The binder covered a patch of β-strands and adjoining loops on a DUF4160 domain-containing protein from Burkholderiales, a surface that combined histidines, basic side chains and small nonpolar residues. All structures were modelled, and every effect on binding is a prediction rather than a measurement.

Target sequence: MPTIVRLQRSRIDIYGRDHPPPHFHVRANDGSKAAIAIEDLRVLAGEISPPALTEVRCWAEAHRPLLMRIWKERNS

Starting binder, a 72-residue helical miniprotein: SYSHLSLEQKYELLKKEEDAKRLINISYDLTDHLNDRDEDEAYNIIDFMIFNDAAEGKKMIVELVEEVIAKQ

Folding the sequences together gives this model.
């Protein structure tokens, strides 16, 4: 299962892909979706509503080592 | 927004679209129609479009969606 965490407005998924930079996917409850870089939390592609993006960035900033470890495990 | 369109209508949009950003957005949107296995494949193709080649990824996502439609 690719899902790492379910937040109030979204969920964060990491897939087994070998595509740097390390990134995760967000599926917001409003249907918007994006790929976000782990290092600096920039949106790489897609669109995500501002409230969901804020929530995701807040959580991801507090858990960057966890996200990086999981990405490396699933993309090794 | 494509939320009101059927998978078949999204397929027709995909075939006509040449812009990388719009191709990626349509591809993300259509994943809501897919079962878990096809969804995983679609996300692999979306990553390929983002990081490698959107035009080649278009061919791959079109083929996936054609197979899904044919099984309905």
């Amino acid at each position: 299962m690719p899902t790492i965490v379910r937040l109030q407005r979204s969920r964060i998924d990491i897939y087994g892909r070998d595509h740097p930079p390390p990134h995760f996917h967000v599926r917001a409850n409003d249907g918007s979706k994006a790929a976000i870089a782990i290092e600096d939390l920039r949106v790489l592609a897609g669109e995500i509503s501002p409230p969901a993006l804020t929530e995701v960035r807040c959580w991801a900033e507090a858990h960057r080592p966890l996200l990086m470890r999981i990405w490396k495990e699933r993309n090794s | 927004s494509y939320s009101h369109l059927s998978l078949e209508q999204k397929y027709e949009l995909l075939k006509k679209e040449e812009d990388a950003k719009r191709l990626i957005n349509i591809s993300y949107d259509l994943t809501d129609h897919l079962n878990d296995r096809d969804e995983d494949e679609a996300y692999n193709i979306i990553d390929f479009m983002i990081f490698n080649d959107a035009a080649e990824g278009k061919k791959m996502i079109v083929e996936l969606v054609e197979e899904v439609i044919a099984k309905q």

Each mutant was built on and compared with the baseline, meaning the best design up to that point.

Y43D and N52V altered binder helix 3, where Y43 had rested against target Y15, H25 and R27, hydrogen bonding to R27, and N52 had hydrogen bonded to target H19. With these swaps, the binder was predicted to bind far less avidly. No reliable bound arrangement emerged. Loss of the broad aromatic contact was a plausible cause, although neither swap was tested alone.

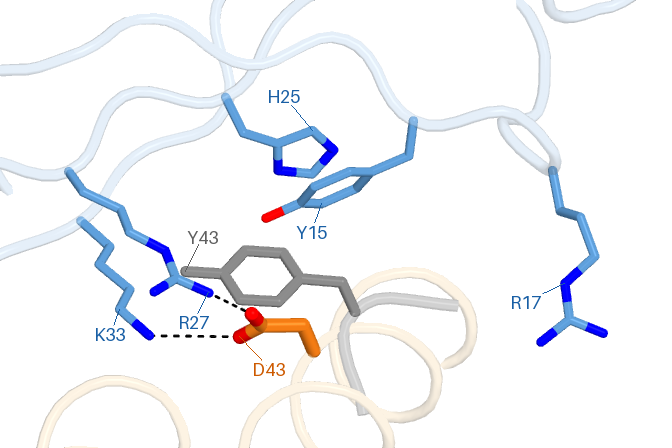
Y43D near target Y15, R17, H25, R27 and K33, with the old side chain gray, the new one orange and target residues blue. Each close-up shows one of several predicted models, with close polar atoms joined by dashes; a bond that most other predictions lack is treated as absent in the text.

Y28F removed a hydroxyl from helix 2. The tyrosine had lain against target H25, K33, A34 and G46, hydrogen bonding to H25 and the A35 backbone. Grafting this swap onto the baseline improved its predicted grip, and it was kept. F28 gave up the hydrogen bonds but preserved the packing and also reached target A45. The bonds may not have repaid the cost of stripping water from the hydroxyl.

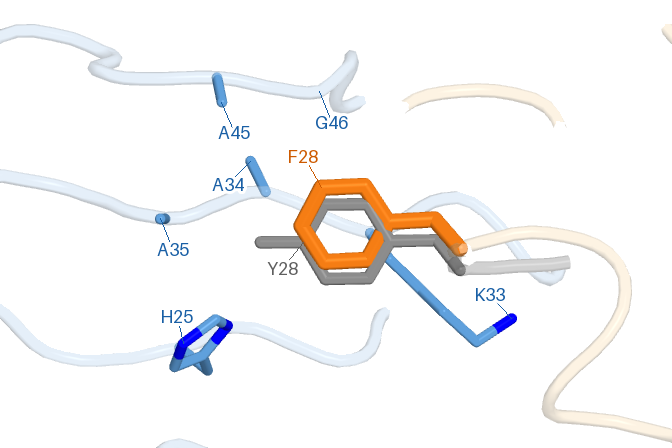
Y28F beside target H25, K33, A34, A35, A45 and G46.

F51D replaced a helix 3 ring that had nestled among target H19, P20, P21, H23 and L44. With it in place, computed binding was much weaker than for the baseline. The binder could not be placed with confidence, probably because a short, charged side chain suited this cluster of rings and nonpolar groups poorly.

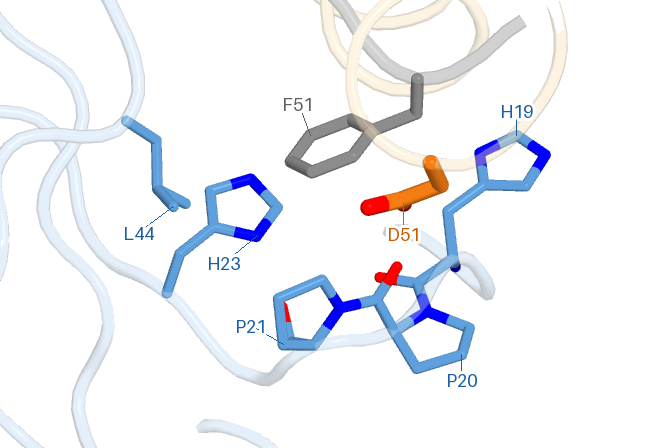
F51D among target H19, P20, P21, H23 and L44.

I24F, F28S, T31E and D32N changed helix 2 together. I24 had grazed target A45 and G46, F28 had covered the patch around target A34, T31 had brushed target K33, and D32 had formed a salt bridge with that lysine. This mutant was a far weaker predicted binder than the baseline. Its position on the target was uncertain. The missing ring was a likely contributor, though the four effects could not be separated.

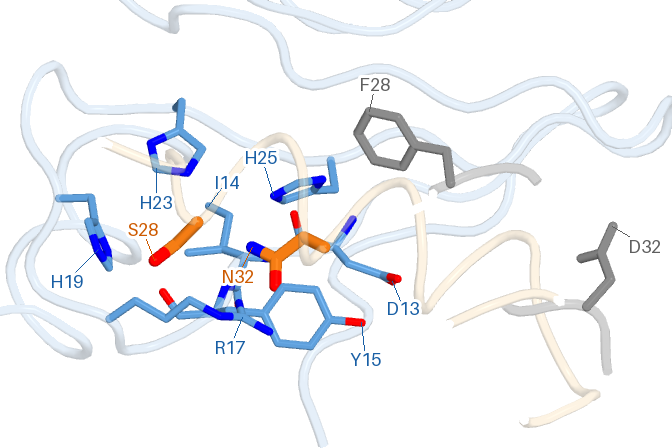
F28S and D32N laid onto the earlier design's pose, with target residues including Y15, R17, H19, H23 and H25.

V65A and E67S lay in helix 4, where neither original residue had touched the target consistently. With both swaps, the binder was expected to bind more avidly, and it became the baseline. The new residues also stayed off the interface, but binder D29 gained a salt bridge to target K33, and binder T31 a hydrogen bond to target R27. Any benefit was presumably indirect.

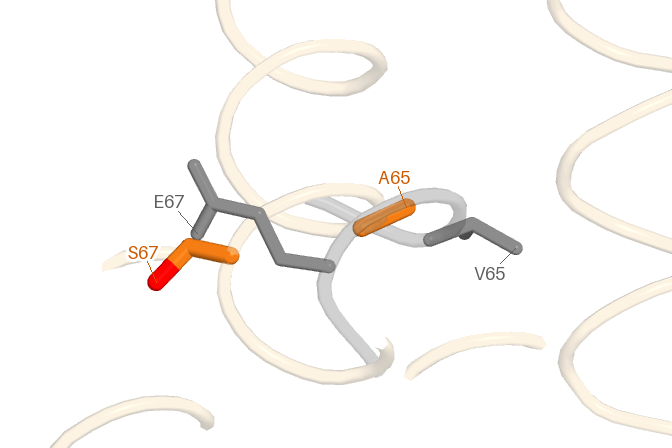
V65A and E67S, with no target residue near enough to be drawn.

F28S, made alone, removed the ring that had contacted target H25, K33, A34, A45 and G46. The swap greatly loosened the baseline's modelled grip. No dependable complex was obtained. Since phenylalanine had outperformed tyrosine here, the site appeared to need a broad nonpolar face, which serine lacks.

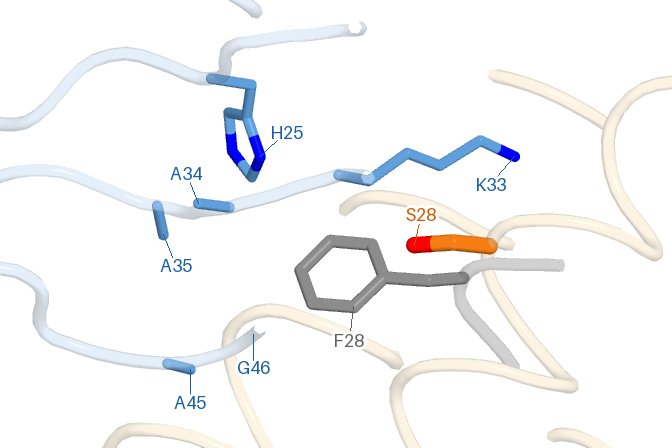
F28S beside target H25, K33, A34, A35, A45 and G46.

R37E and N44S in helix 3 accompanied V62I and L64F in helix 4. Of the old residues, only N44 had made steady contact, against target R17. With these in place, predicted binding was about the same, and the baseline stood. S44 still met R17 and the other three remained away from the target, consistent with tolerant positions. A new salt bridge from binder D32 to target R27 brought no net advantage.

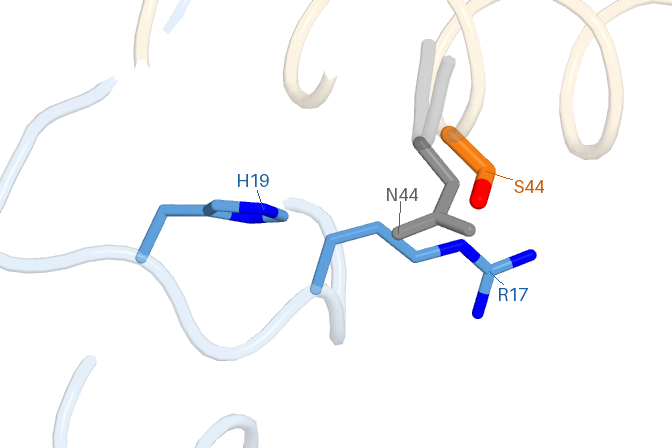
N44S next to target R17 and H19.

D47M, I50L, F51I and N52D reworked helix 3. D47 had hydrogen bonded to target H23 and H25, I50 had touched target A45, F51 had lain against target H19, P21, H23 and L44, and N52 had skimmed H19. Set against the baseline, this mutant was a much weaker computed binder. It found no well-defined placement, plausibly because methionine could not reproduce the aspartate's hydrogen bonds and isoleucine offered less surface than the ring.

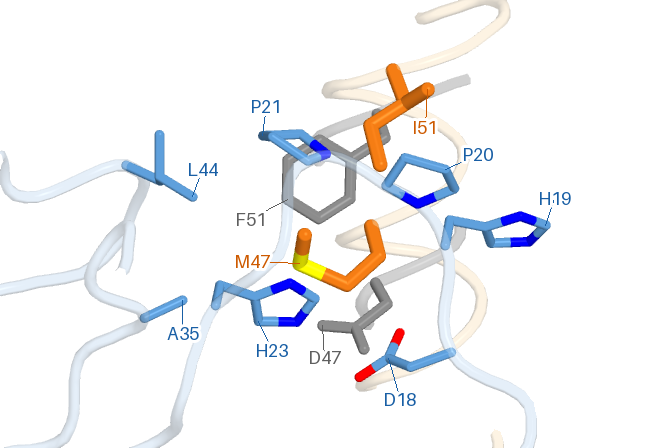
D47M and F51I with target residues including H19, P21, H23 and L44.

F28H changed the ring lying over target H25, K33 and A34, while F48V shortened a helix 3 residue in marginal contact with target H19. With the pair, the binder was predicted to bind far less avidly. Its bound orientation was unresolved. Histidine may have been too small and polar for position 28, although F48V could have contributed.

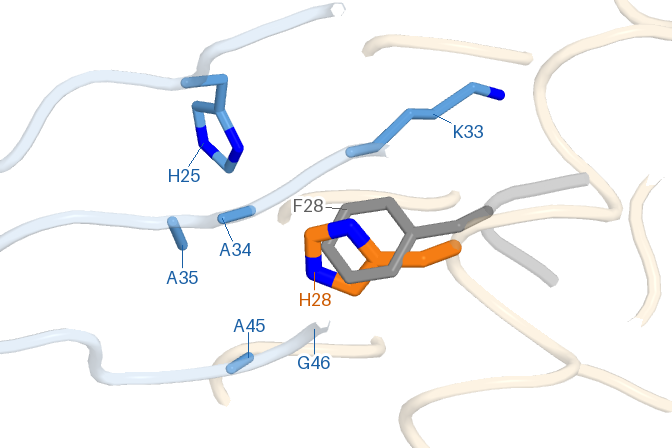
F28H beside target H25, K33, A34, A35, A45 and G46.

E18T altered a binder loop without lasting target contact, and N44D altered the residue leaning on target R17. Adding both improved the baseline's predicted grip, and they were carried forward. T18 stayed clear of the target and D44 remained against R17, while binder T31 lost its bond to target R27. Attraction between the new carboxylate and the arginine was a reasonable explanation, but N44D was not isolated.

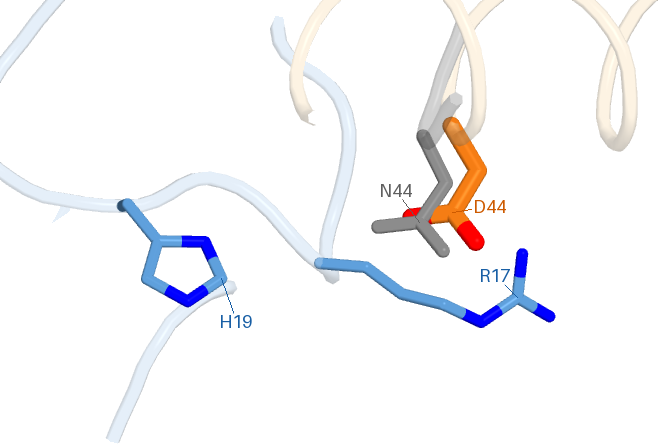
N44D next to target R17 and H19.

E39W replaced a helix 3 glutamate that had formed salt bridges with target R11 and R27. With tryptophan in place, modelled binding roughly matched the baseline, and the swap was not kept. W39 lay against both arginines, while R27 gained a hydrogen bond from binder T31 and a salt bridge from binder D32. These contacts may have offset the lost ion pairs.

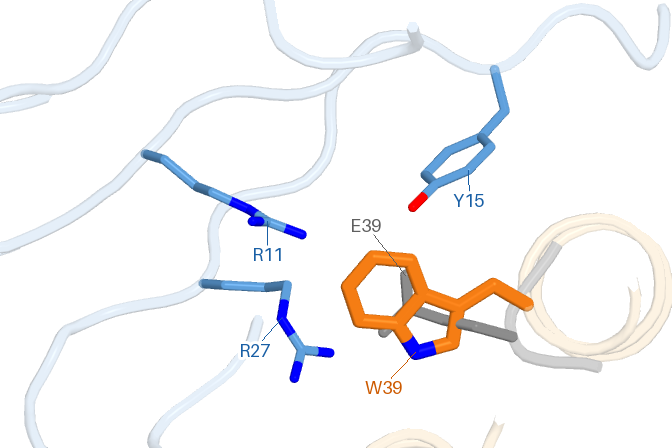
E39W near target R11, Y15 and R27.

D47N neutralized the aspartate bonded to target H23 and H25, and N52R enlarged a residue at the fringe of target H19. The mutant was a far weaker predicted binder than the baseline. N47 bonded to target D18 and H25, leaving H23, and R52 rested on H19. Binder D40 and D44 both lost contacts with target R17. The histidines may have preferred a carboxylate, and this basic surface may have disfavored added positive charge.

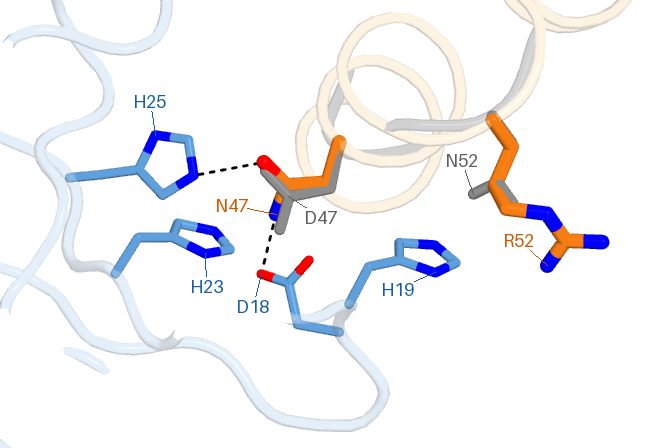
D47N and N52R with target D18, H19, H23 and H25.

N52G removed the side chain that had lightly touched target H19. With glycine there, the binder was expected to bind less avidly. G52 made no persistent contact, and the salt bridge from binder D40 to target R17 disappeared. Because the original contact was so slight, greater flexibility in helix 3 may have mattered more.

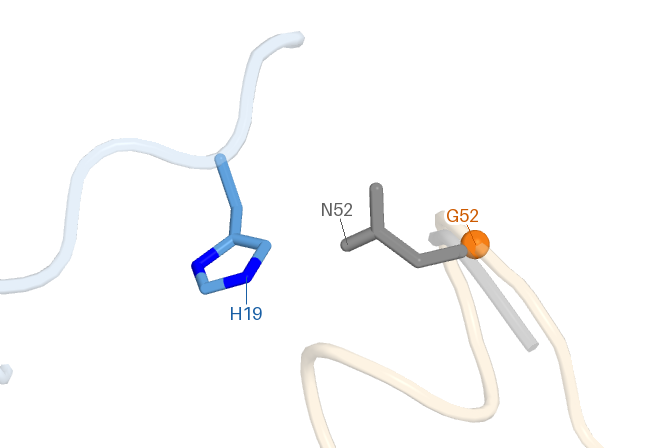
N52G beside target H19.

Q9E in helix 1 was combined with E39K, D40E and N52E in helix 3. Q9 had been off the interface, E39 had paired with target R11 and R27, D40 had paired with target R17, and N52 had grazed target H19. Grafting all four onto the baseline tightened its computed grip, and they were retained. E9 remained out of contact, E40 met target Y15, and E52 settled against H19. Binder T31 and D32 gained bonds to R27. K39 sat near both arginines, normally an unfavorable arrangement, so the other gains presumably outweighed the repulsion. No single swap could be credited.

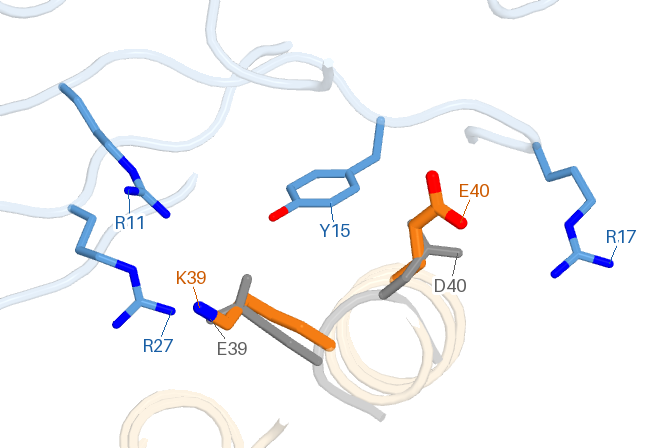
E39K and D40E near target R11, Y15, R17 and R27.

D32E lengthened the acid bridging target R27 and K33, while E52D shortened the one resting on target H19. With both in place, predicted binding was much weaker than for the baseline. E32 held only K33, D52 scarcely reached H19, and binder T31 and Y43 lost their hydrogen bonds to R27. Since charge was conserved, side-chain length and geometry were the likely cause.

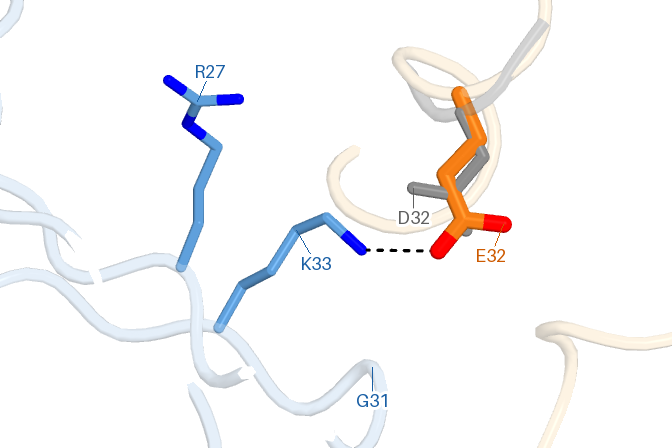
D32E with target R27, G31 and K33.

N25L changed a helix 2 residue that had just reached target G46 and E47. The mutant was a roughly equivalent binder in the predictions, so the baseline remained. L25 made fuller contact with both residues, but packing on this partly charged loop apparently added little.

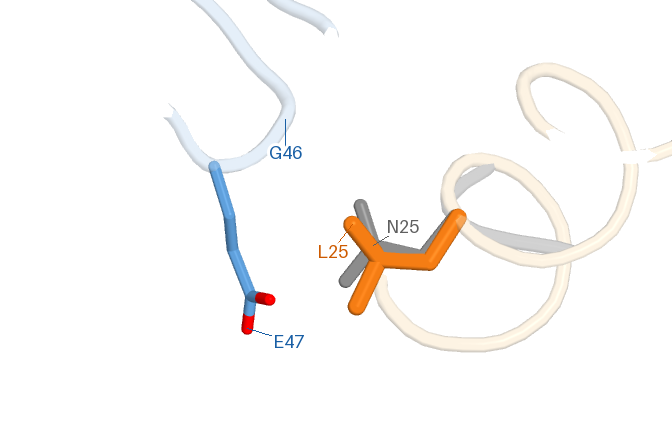
N25L next to target G46 and E47.

K39W replaced the lysine near target R11 and R27, and Y43D replaced the tyrosine that had covered target Y15 and H25 and bonded to R27. With these swaps, the binder was predicted to bind far less avidly. No convincing complex resulted. Tryptophan had been tolerated at position 39 in an earlier background, and both mutants carrying Y43D fared badly, which pointed toward the lost tyrosine.

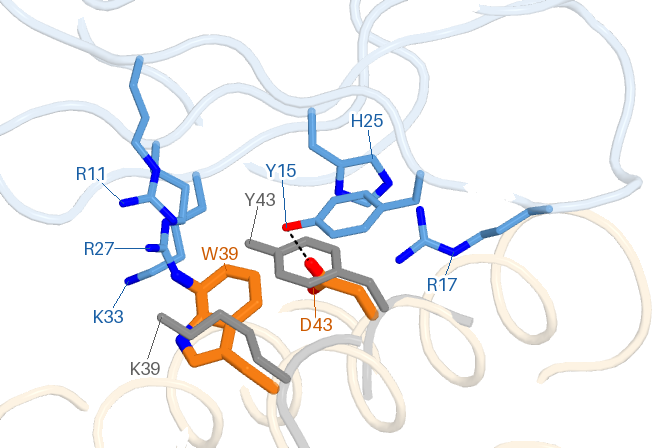
Y43D and K39W near target R11, Y15, R17, H25, R27 and K33.

The best design overall carried Q9E, E18T, Y28F, E39K, D40E, N44D, N52E, V65A and E67S. Its interface was modelled with confidence, and its predicted binding was far better than that of the start.

Final sequence: SYSHLSLEEKYELLKKETDAKRLINISFDLTDHLNDRDKEEAYDIIDFMIFEDAAEGKKMIVELAESVIAKQ

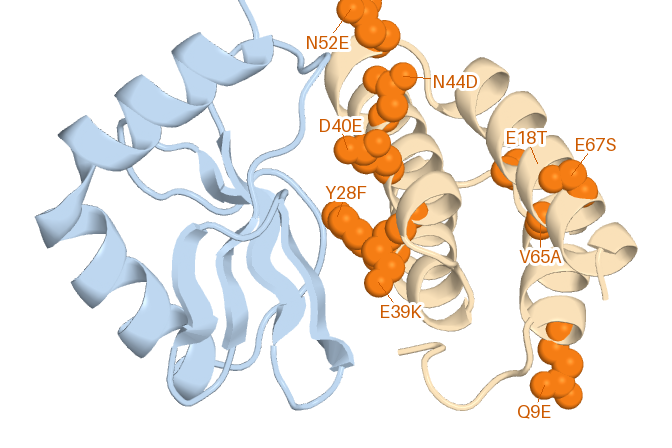
The whole final complex, with the target pale blue, the binder pale orange and side chains that differ from the start as orange spheres.

The predictions favored three aromatic anchors on the binder: F28 over target H25, K33, A34 and G46; Y43 against target Y15, H25 and R27; and F51 among target H19, P21, H23 and L44. Single swaps supported positions 28 and 51, with phenylalanine preferred to tyrosine at 28, whereas the case for Y43 rested on combined swaps.

Around these anchors, the favored designs placed acids against the target's basic residues and histidines: binder D47 at target H23 and H25, D32 at R27 and K33, D29 at K33, D44 at R17 and E52 at H19, although none of these acids was tested in isolation. Binder positions 25 and 39 accepted varied chemistry. The predictions argued against small or charged residues at the anchors and glycine at 52 and, less directly, against removing the charge at 47 or changing the lengths of the acids at 32 and 52.